The target is a DUF2793 domain-containing protein from Sphingomonadaceae.

Target sequence: MAADPNPLVFNPSPTITSHAVAYGQPGSAAVAVDPDHPLPVGQRWTAATATPLVGSASASGAAGPFTPELGRAIWLTLGGTWAGTVRVLRSLDGGTTCLPLSAGGQPWGVFTANAQEPVREETVAGATYWLDIALTSGTLTYEVRQ

Starting minibinder sequence: PEYIYNVLKRVKDEKLRKEMKKIVEEAIRQKEEGNSEYGIEYAEKKMGEIYKRVKDEELKNLAGRLANNVRTYARQ

In silico complex, binder last:
């Protein structure tokens, strides 16, 4: 039993009474749940637990891995004063083979200026994300997180 | 969604930017009407057509970014 002095609900009878579920706006008639009026539901989001990929670069190079939780959007933030190209790459083999992101079979994921936007929702266990940073000048700051 | 419109601002060709904006706004309208998956498929198809039509690699990449941004937004 919990430390709270109140016990879990106890039903001393040999039967459990049925319950109806209803919903509606305050001040309106309640809408009973039935096949024509299904119960509205919503997800509650908790903070993602994947360790963010955070850093800065003043020279070309690679950053990563970022290992996402599945089913959550992956957000890229690029900041700083820089010129060049940042490519978001995905790997299924721990970074040995990194390929660009694709949409409809076409590659994308190239960034030439600061940005804050989602890049993918991952569904494959073991996928990792990497940045290929090609700077011509300046200092880039980057973050990949959920 | 501000991040989608920020990507649209990077499309310098005014005619193309307006075309992409119409695609994005139709997909958003579909999401608001409860048709998120249709809107996603519509945007992916239309941005894919632009992707194949344009020759500039930056514009191809922007079409891909917009399609992906719409997908994420519509599924929230």
């Amino acid at each position: 039993m919990a430390a709270d002095p109140n016990p879990l609900v106890f039903n001393p009878s040999p039967t459990i009474t049925s319950h109806a579920v209803a919903y509606g706006q305050p001040g309106s008639a309640a809408v009973a749940v039935d096949p024509d009026h299904p119960l509205p539901v919503g997800q509650r989001w908790t903070a993602a637990t994947a360790t963010p990929l955070v850093g800065s670069a003043s020279a070309s190079g690679a950053a990563g891995p970022f290992t996402p939780e599945l089913g959550r959007a992956i957000w890229l933030t690029l900041g700083g004063t820089w010129a060049g190209t940042v490519r978001v790459l995905r790997s299924l083999d721990g970074g040995t083979t990194c390929l660009p992101l694709s949409a409809g079979g076409q590659p994308w994921g190239v960034f030439t200026a600061n940005a804050q936007e989602p890049v993918r929702e991952e569904t494959v266990a073991g996928a990792t994300y990497w940045l290929d940073i090609a700077l011509t000048s300046g200092t880039l700051t980057y973050e990949v997180r959920q | 969604p501000e991040y989608i419109y920020n990507v649209l601002k990077r499309v310098k060709d005014e005619k193309l930017r307006k075309e992409m904006k119409k695609i994005v706004e139709e997909a958003i309208r579909q999401k608001e009407e409860g048709n998120s998956e249709y809107g996603i498929e519509y945007a992916e198809k239309k941005m894919g057509e632009i992707y194949k039509r344009v020759k500039d690699e930056e514009l191809k990449n922007l079409a891909g970014r917009l399609a992906n941004n719409v997908r994420t937004y519509a599924r929230q």

All structures and effects on binding described here are computed predictions, not measurements.

## Variant 1: R10K/R65D/N68V

In the starting binder, the initial baseline, R10 hydrogen-bonds to the backbone of target N114. R65 lies against target W108 and F111 and forms a salt bridge with E117. Binder N68 contacts target W108 and V119 and bonds to the P118 and V119 backbone.

The mutations are predicted to destabilize the complex severely and are dropped. No reliable pose emerges. Aspartate would face the like-charged target E117, and the valine side chain cannot hydrogen-bond, so either could contribute.

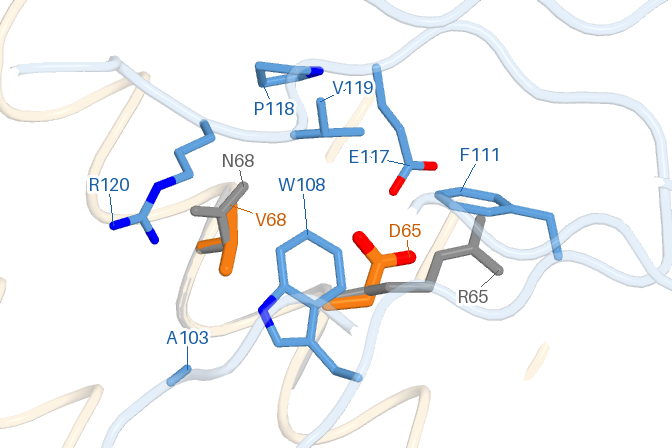
R65D/N68V overlaid on the baseline pose near target W108, E117 and V119, with old side chains gray, new ones orange and target residues blue. In every panel, a dashed line is a polar contact in that particular model; the text counts only contacts that most of the models share.

## Variant 2: N61S/R65Y

Binder N61, in helix 4, hydrogen-bonds to the backbone of target G109 and V110, while binder R65 pairs with target E117. Replacing both is expected to hurt greatly, and the baseline stands. The binder's placement becomes uncertain. Serine may be too short to reach the loop backbone, and tyrosine offers packing surface without a positive charge.

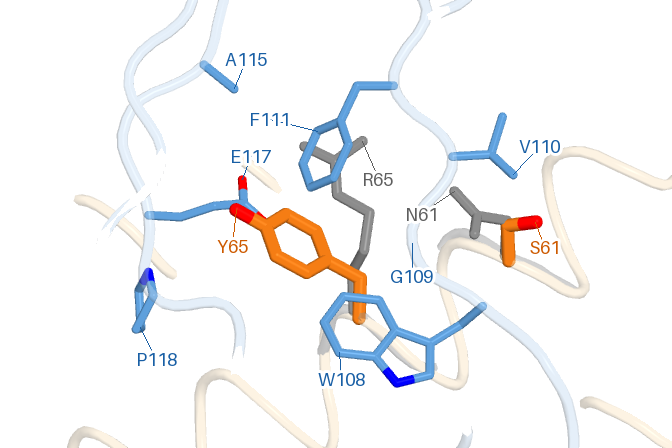
N61S/R65Y overlaid on the baseline pose, with target G109, V110, F111 and E117.

## Variant 3: G64A/N69Q/T72I

Along binder helix 4, G64 grazes target W108, N69 brushes target E117 and P118, and T72 rests on that proline. The variant is predicted to be damaging and is not kept. It has no dependable pose. All three side chains grow, so crowding is plausible, but no single mutation can be blamed.

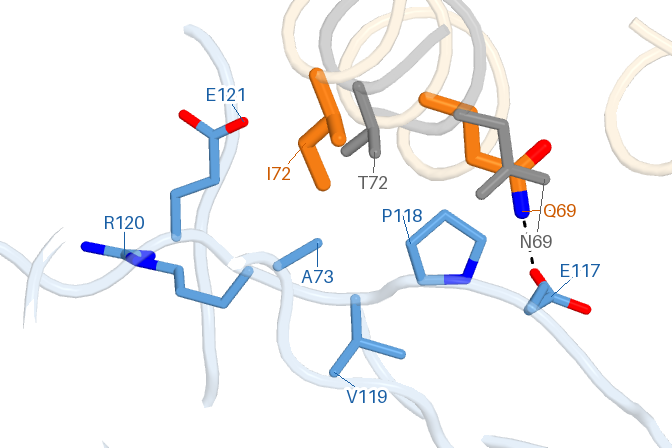
N69Q/T72I beside target E117, P118 and E121.

## Variant 4: R10E/R65D

Two binder arginines become acidic: R10, which bonds to the backbone of target N114, and R65, the partner of target E117. This is predicted to be highly damaging, leaving the baseline unchanged. The binding mode is unresolved. As in variant 1, aspartate at 65 probably turns an attraction to target E117 into repulsion.

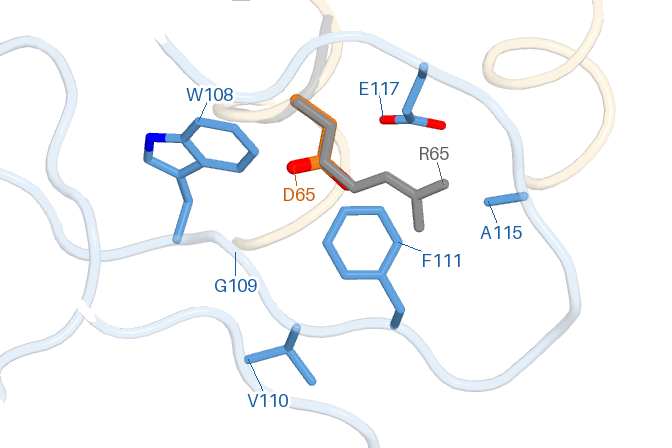
R65D overlaid on the baseline pose, with target W108, F111 and E117.

## Variant 5: K46E/K55E/N68Q

Binder K46, in helix 3, and K55, in a loop, have no persistent target contacts. N68 touches target W108 and V119 and hydrogen-bonds to the strand backbone at P118 and V119.

The combination is predicted to stabilize the complex greatly and becomes the baseline. Q68 keeps the packing but loses the backbone bonds, and neither glutamate engages the target, so the contacts do not explain the gain. The longer glutamine may fit more comfortably, or the more negative surface may matter.

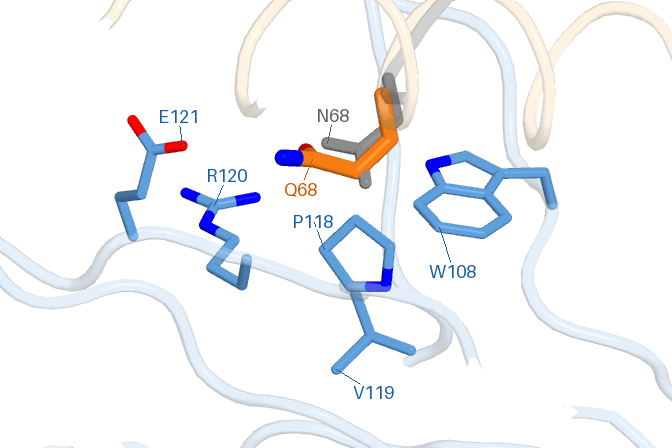
N68Q beside target W108, P118 and V119.

## Variant 6: Y3L/N61W

Binder Y3, in helix 1, lies against target W75 and P118, and binder N61 bonds to the target's G109–V110 loop. The pair of mutations is expected to hurt severely and is discarded. No clear pose is obtained. Tryptophan likely cannot reproduce the small amide's backbone bonds, and leucine lacks the flat ring that suits tryptophan and proline neighbors.

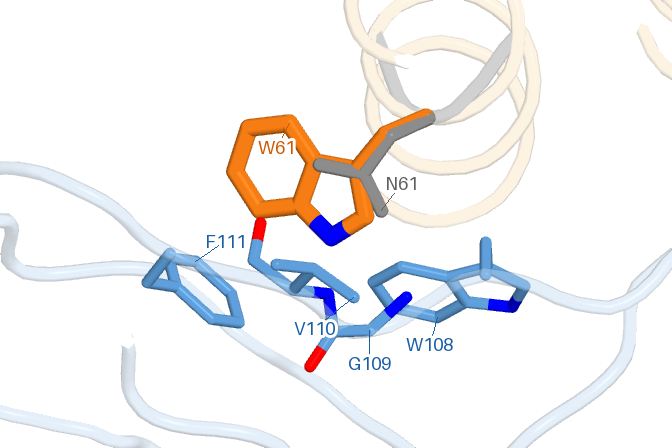
N61W overlaid on the baseline pose, with target W108 through F111.

## Variant 7: G48S/G64A

Both binder glycines lie in helices. G48 makes no consistent target contact, and G64 only skims target W108. The variant is predicted to be advantageous, and both mutations are carried forward.

A64 now sits against target W108, while S48 has no steady partner. The methyl group may fill a small gap, and replacing glycine generally steadies a helix, so either mutation could help. In hindsight, N69Q or T72I is the likelier liability in variant 3.

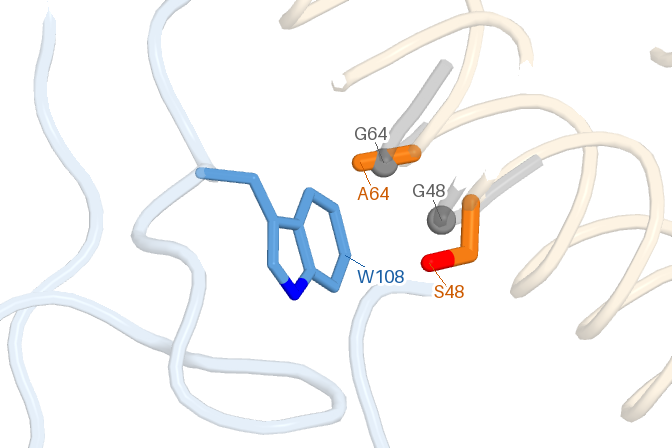
G48S/G64A, shown with target W108.

## Variant 8: N61T/R65M/N69L

Binder N61 bonds to the target loop backbone, and R65 pairs with target E117. In this baseline, binder N69 also hydrogen-bonds to target E117 and touches P118. The variant is predicted to destabilize the complex greatly and is set aside. Its pose is uncertain. Methionine and leucine would leave the target carboxylate without either partner, a plausible cost alongside the change at 61.

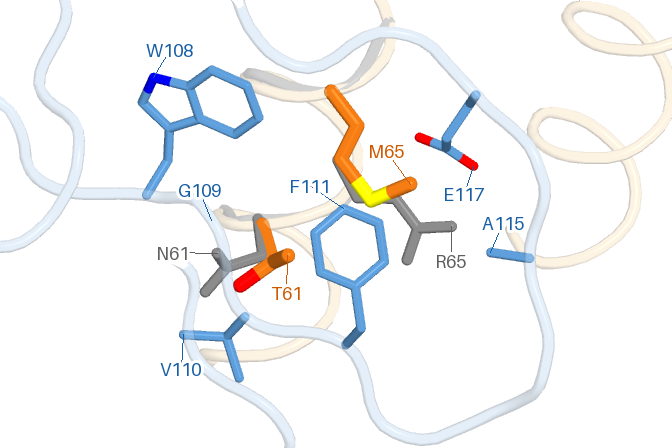
N61T/R65M overlaid on the baseline pose, with target W108, V110 and E117.

## Variant 9: R10K/E33L/L59E

Binder R10 now hydrogen-bonds to target T112, whereas binder E33 (helix 2) and L59 (helix 4) have no lasting target contacts. The mutations are expected to hurt, and the baseline is retained. K10 merely brushes target A113, and the other two positions stay unengaged. The lost bond is a possible cause, since lysine has less reach and fewer hydrogen-bond donors than arginine.

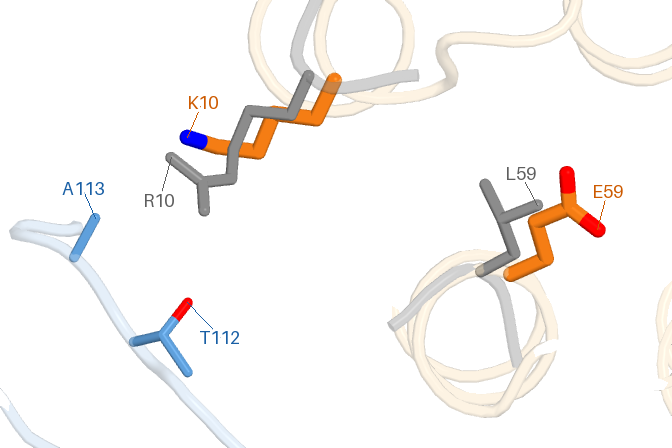
R10K/L59E, shown with target T112 and A113.

## Variant 10: N61Y/A64S/R65K

Binder N61 engages target G109 and V110, A64 meets target W108, and R65 spans target W108, F111 and E117. The variant is predicted to be very damaging and is dropped. The binder cannot be placed reliably, so keeping a positive charge at 65 is insufficient here. Lysine lacks arginine's flat guanidinium group, though the bulky tyrosine or polar serine could equally be responsible.

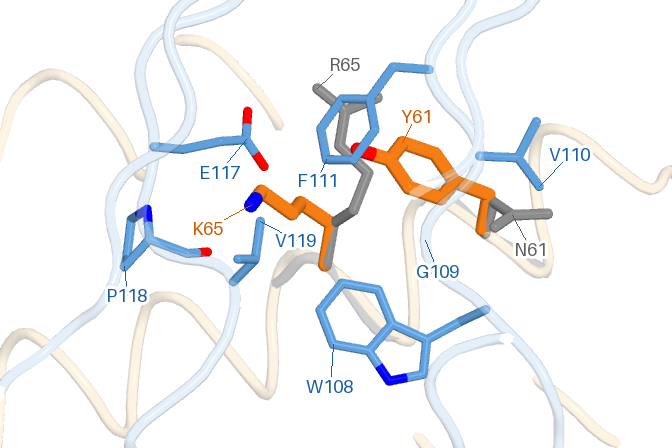
N61Y/R65K overlaid on the baseline pose, with target W108, V110, F111 and E117.

## Variant 11: V7S/A64L

Binder V7, in helix 1, lightly touches target E117, and binder A64 rests on target W108. These mutations are predicted to destabilize the complex strongly and are not adopted. No well-defined pose results. A space that accepts a methyl group may be too tight for leucine, and serine may also weaken helix 1.

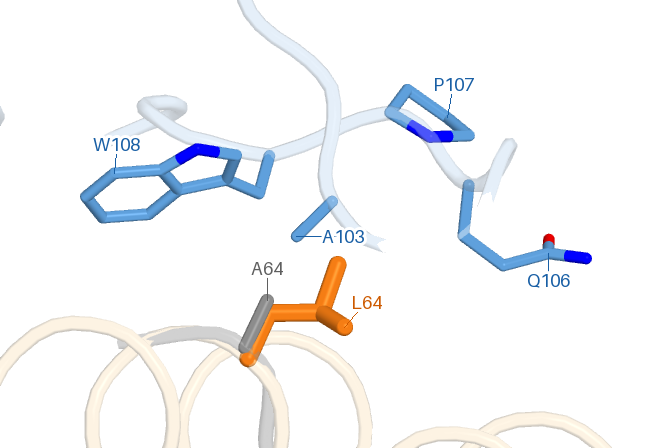
A64L beside target A103, Q106, P107 and W108.

## Variant 12: K21E/E33L/L59E

Binder K21 and E33, in helix 2, and L59, in helix 4, all lack regular contact with the target. The variant is expected to help and becomes the baseline.

The new residues also lack such contact, so any effect is presumably indirect, through overall charge or the binder's fold. Variant 9 shares E33L/L59E, which suggests that R10K is harmful, K21E is helpful, or both.

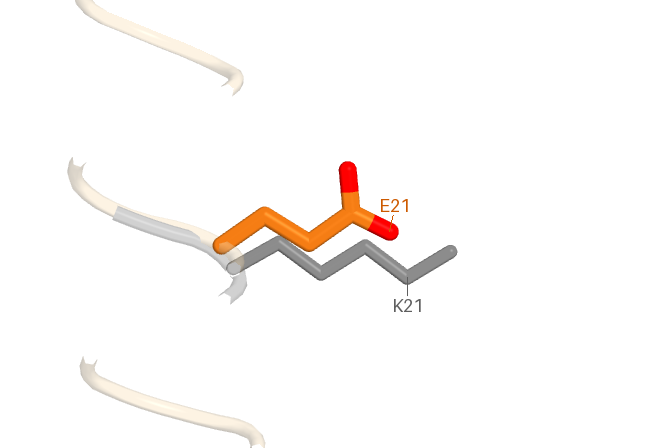
K21E, with no target residue near enough to be drawn.

## Variant 13: Y51M/R65I

Binder Y51, in helix 3, lies over target Q106 and P107 and hydrogen-bonds to the P107 backbone. Binder R65 contacts target W108, F111 and E117. The variant is predicted to be severely damaging and is discarded. Its binding mode is unclear. Both replacements are nonpolar, so losing the hydrogen bond and salt bridge probably outweighs any packing they offer.

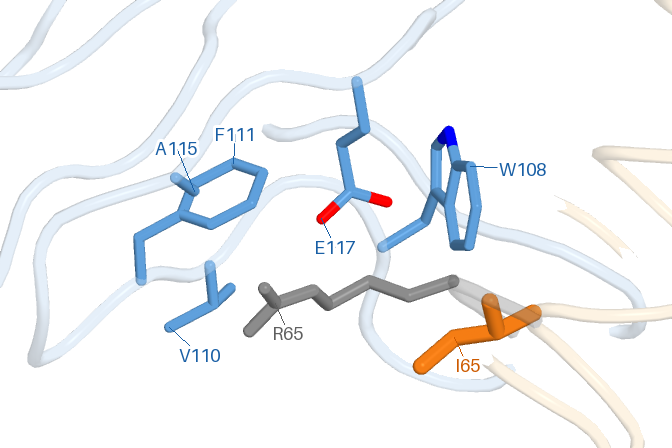
R65I beside target W108, F111 and E117.

## Variant 14: S48N/Y51N/R65W

In the current baseline, binder S48 hydrogen-bonds to target Q106. Binder Y51 covers target Q106 and P107, and R65 pairs with target E117. Changing all three is expected to hurt greatly, so the baseline holds. No trustworthy pose is found. Asparagine at 51 lacks tyrosine's ring and reach, and tryptophan at 65 may crowd the target's aromatic residues while forfeiting the salt bridge.

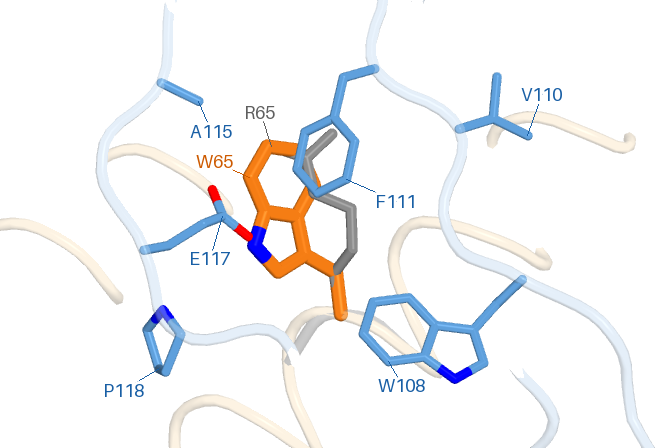
R65W overlaid on the baseline pose, with target W108, F111 and E117.

## Variant 15: R10K/E59L/Q68I

Binder R10 bonds to target T112, E59 has no stable target contact, and Q68 lies against target W108 and V119. The variant is predicted to destabilize the complex markedly and is not kept.

I68 keeps both contacts and adds target A103, and binder N69 gains packing against target P118. However, K10 disengages, L59 remains without a partner, and binder N61 loses its packing on target V110. The added nonpolar contact apparently fails to offset these losses, and the branched isoleucine may shift how helix 4 sits.

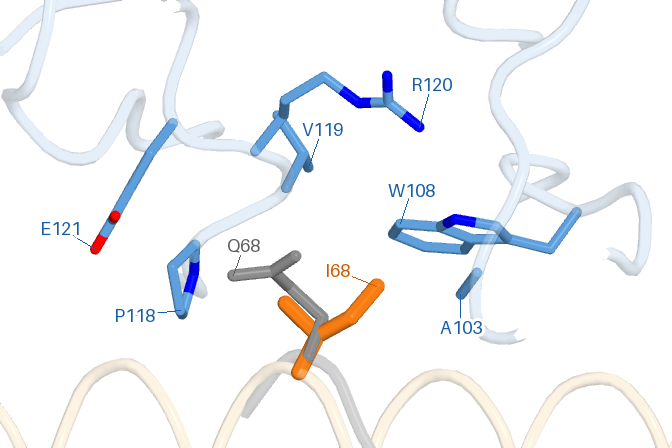
Q68I beside target A103, W108 and V119.

## Variant 16: Y51S/Q68R/T72S

Binder Y51 covers target Q106 and P107, Q68 meets target W108 and V119, and T72 touches target P118 while bonding to E121. The mutations are predicted to be highly damaging and are dropped. The pose is unresolved. Both serines remove packing surface, and arginine may be too long or too costly to bury at 68.

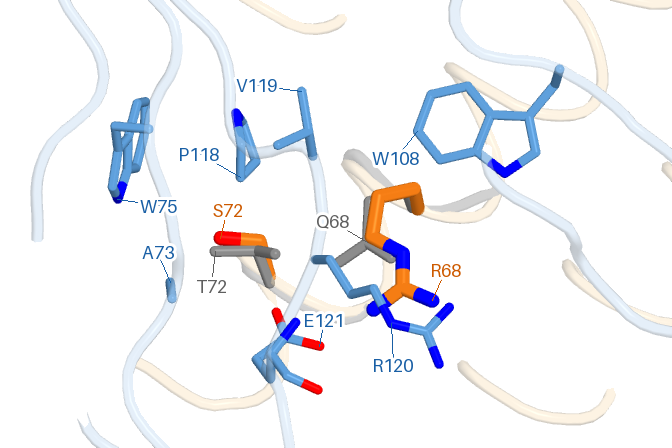
Q68R/T72S overlaid on the baseline pose, with target W108, P118, V119 and E121.

## Variant 17: N61L/Q68V/R71A

On binder helix 4, N61 bonds to the target loop backbone, Q68 contacts target W108 and V119, and R71 grazes target E121. The variant is expected to hurt severely, leaving the baseline in place. No convincing pose emerges. Leucine resembles asparagine in size but cannot make its hydrogen bonds. Valine, like isoleucine, branches close to the backbone and may suit position 68 poorly.

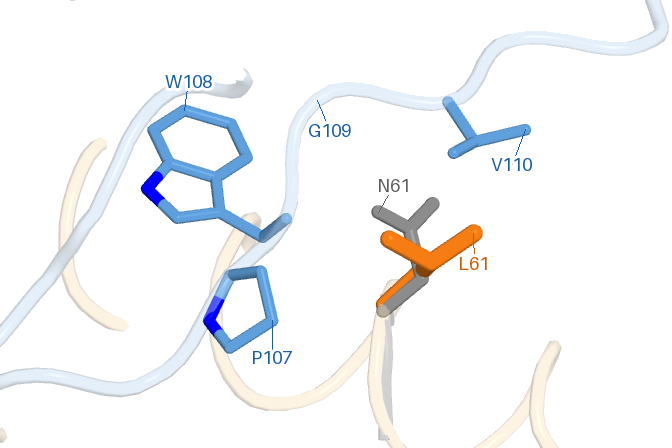
N61L overlaid on the baseline pose, with target P107 through V110.

## Variant 18: Y51F/Q68E/N69G

Binder Y51 bonds to the backbone of target P107, Q68 rests on target W108 and V119, and N69 bonds to target E117. The variant is predicted to destabilize the complex greatly and is set aside. Its placement is uncertain, and each mutation has a plausible cost. Phenylalanine lacks the hydroxyl, glutamate brings charge to a nonpolar patch, and glycine removes a bond while loosening the helix.

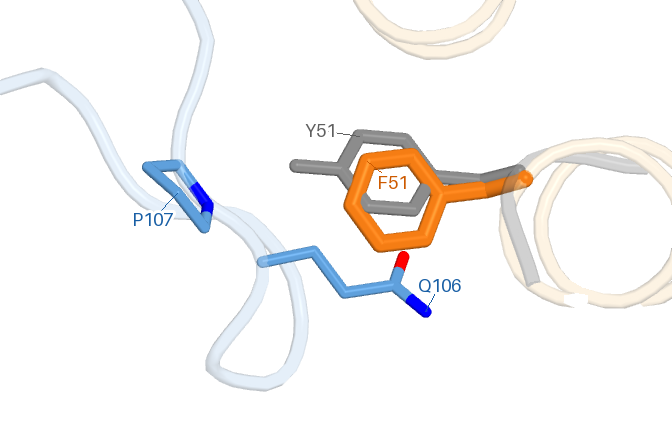
Y51F overlaid on the baseline pose, with target Q106 and P107.

## Variant 19: Y3E/K52H/R65M

Binder Y3 contacts target W75 and P118, K52 skims target Q106, and R65 spans target W108, F111 and E117. The mutations are predicted to be very damaging and are not adopted. There is no reliable pose. Glutamate probably substitutes poorly for the aromatic ring, and methionine keeps much of arginine's length but none of its charge.

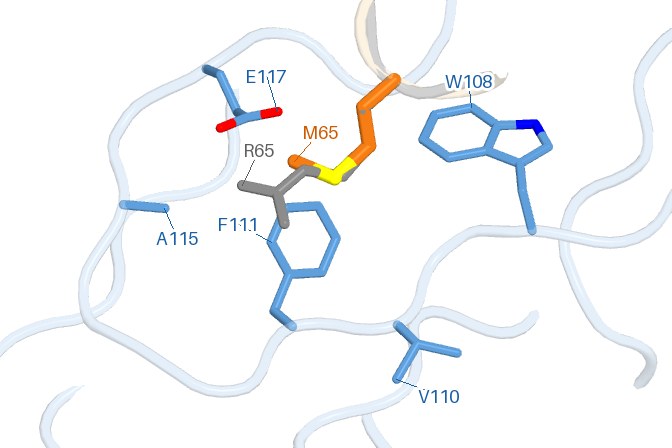
R65M overlaid on the baseline pose, with target W108, F111 and E117.

## The final design

The best design is variant 12, which carries K21E/E33L/K46E/G48S/K55E/L59E/G64A/N68Q relative to the start. Together these mutations are predicted to stabilize the complex greatly, and the interface is modelled with confidence.

Final sequence: PEYIYNVLKRVKDEKLRKEMEKIVEEAIRQKELGNSEYGIEYAEKEMSEIYKRVEDEEEKNLAARLAQNVRTYARQ

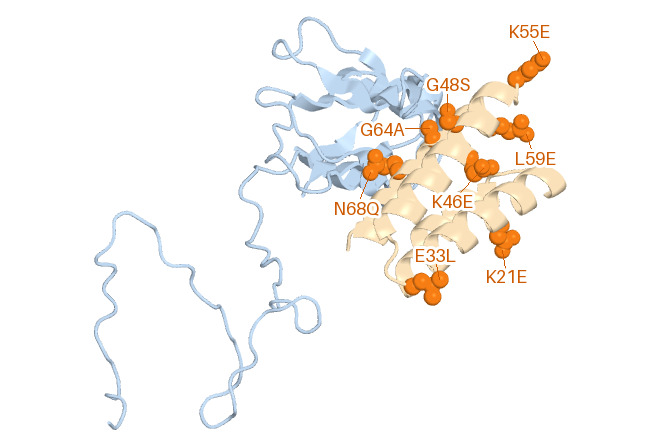
The final complex, with the target pale blue, the binder pale orange and side chains that differ from the start as orange spheres.

## What this target wants from a binder

The predictions favor a helix laid across target W108, the adjoining G109–F111 loop and the E117–V119 strand. On that binder helix, they favor a small amide, N61, for the loop backbone, and a methyl group, A64, against target W108. Binder R65 combines packing on aromatic rings with a salt bridge, and Q68 offers a long, neutral side chain to target W108 and V119. Binder N69 and T72 add hydrogen bonds to target E117 and E121, respectively.

Around this center, the models favor two binder tyrosines, Y3 against target W75 and P118, and Y51 against target Q106 and P107. Binder R10 and S48 supply hydrogen bonds to target T112 and Q106. Glutamates outside the interface accompany two of the predicted gains, although their role is unexplained.

The predictions disfavor trading polar contacts for purely nonpolar ones, as well as variants that replace binder Y3, R10, Y51, N61 or R65, put leucine or serine at 64, or put a charged or beta-branched residue at 68. Because every variant combines mutations, these preferences are inferences from recurring patterns, best supported at binder positions 61 and 65.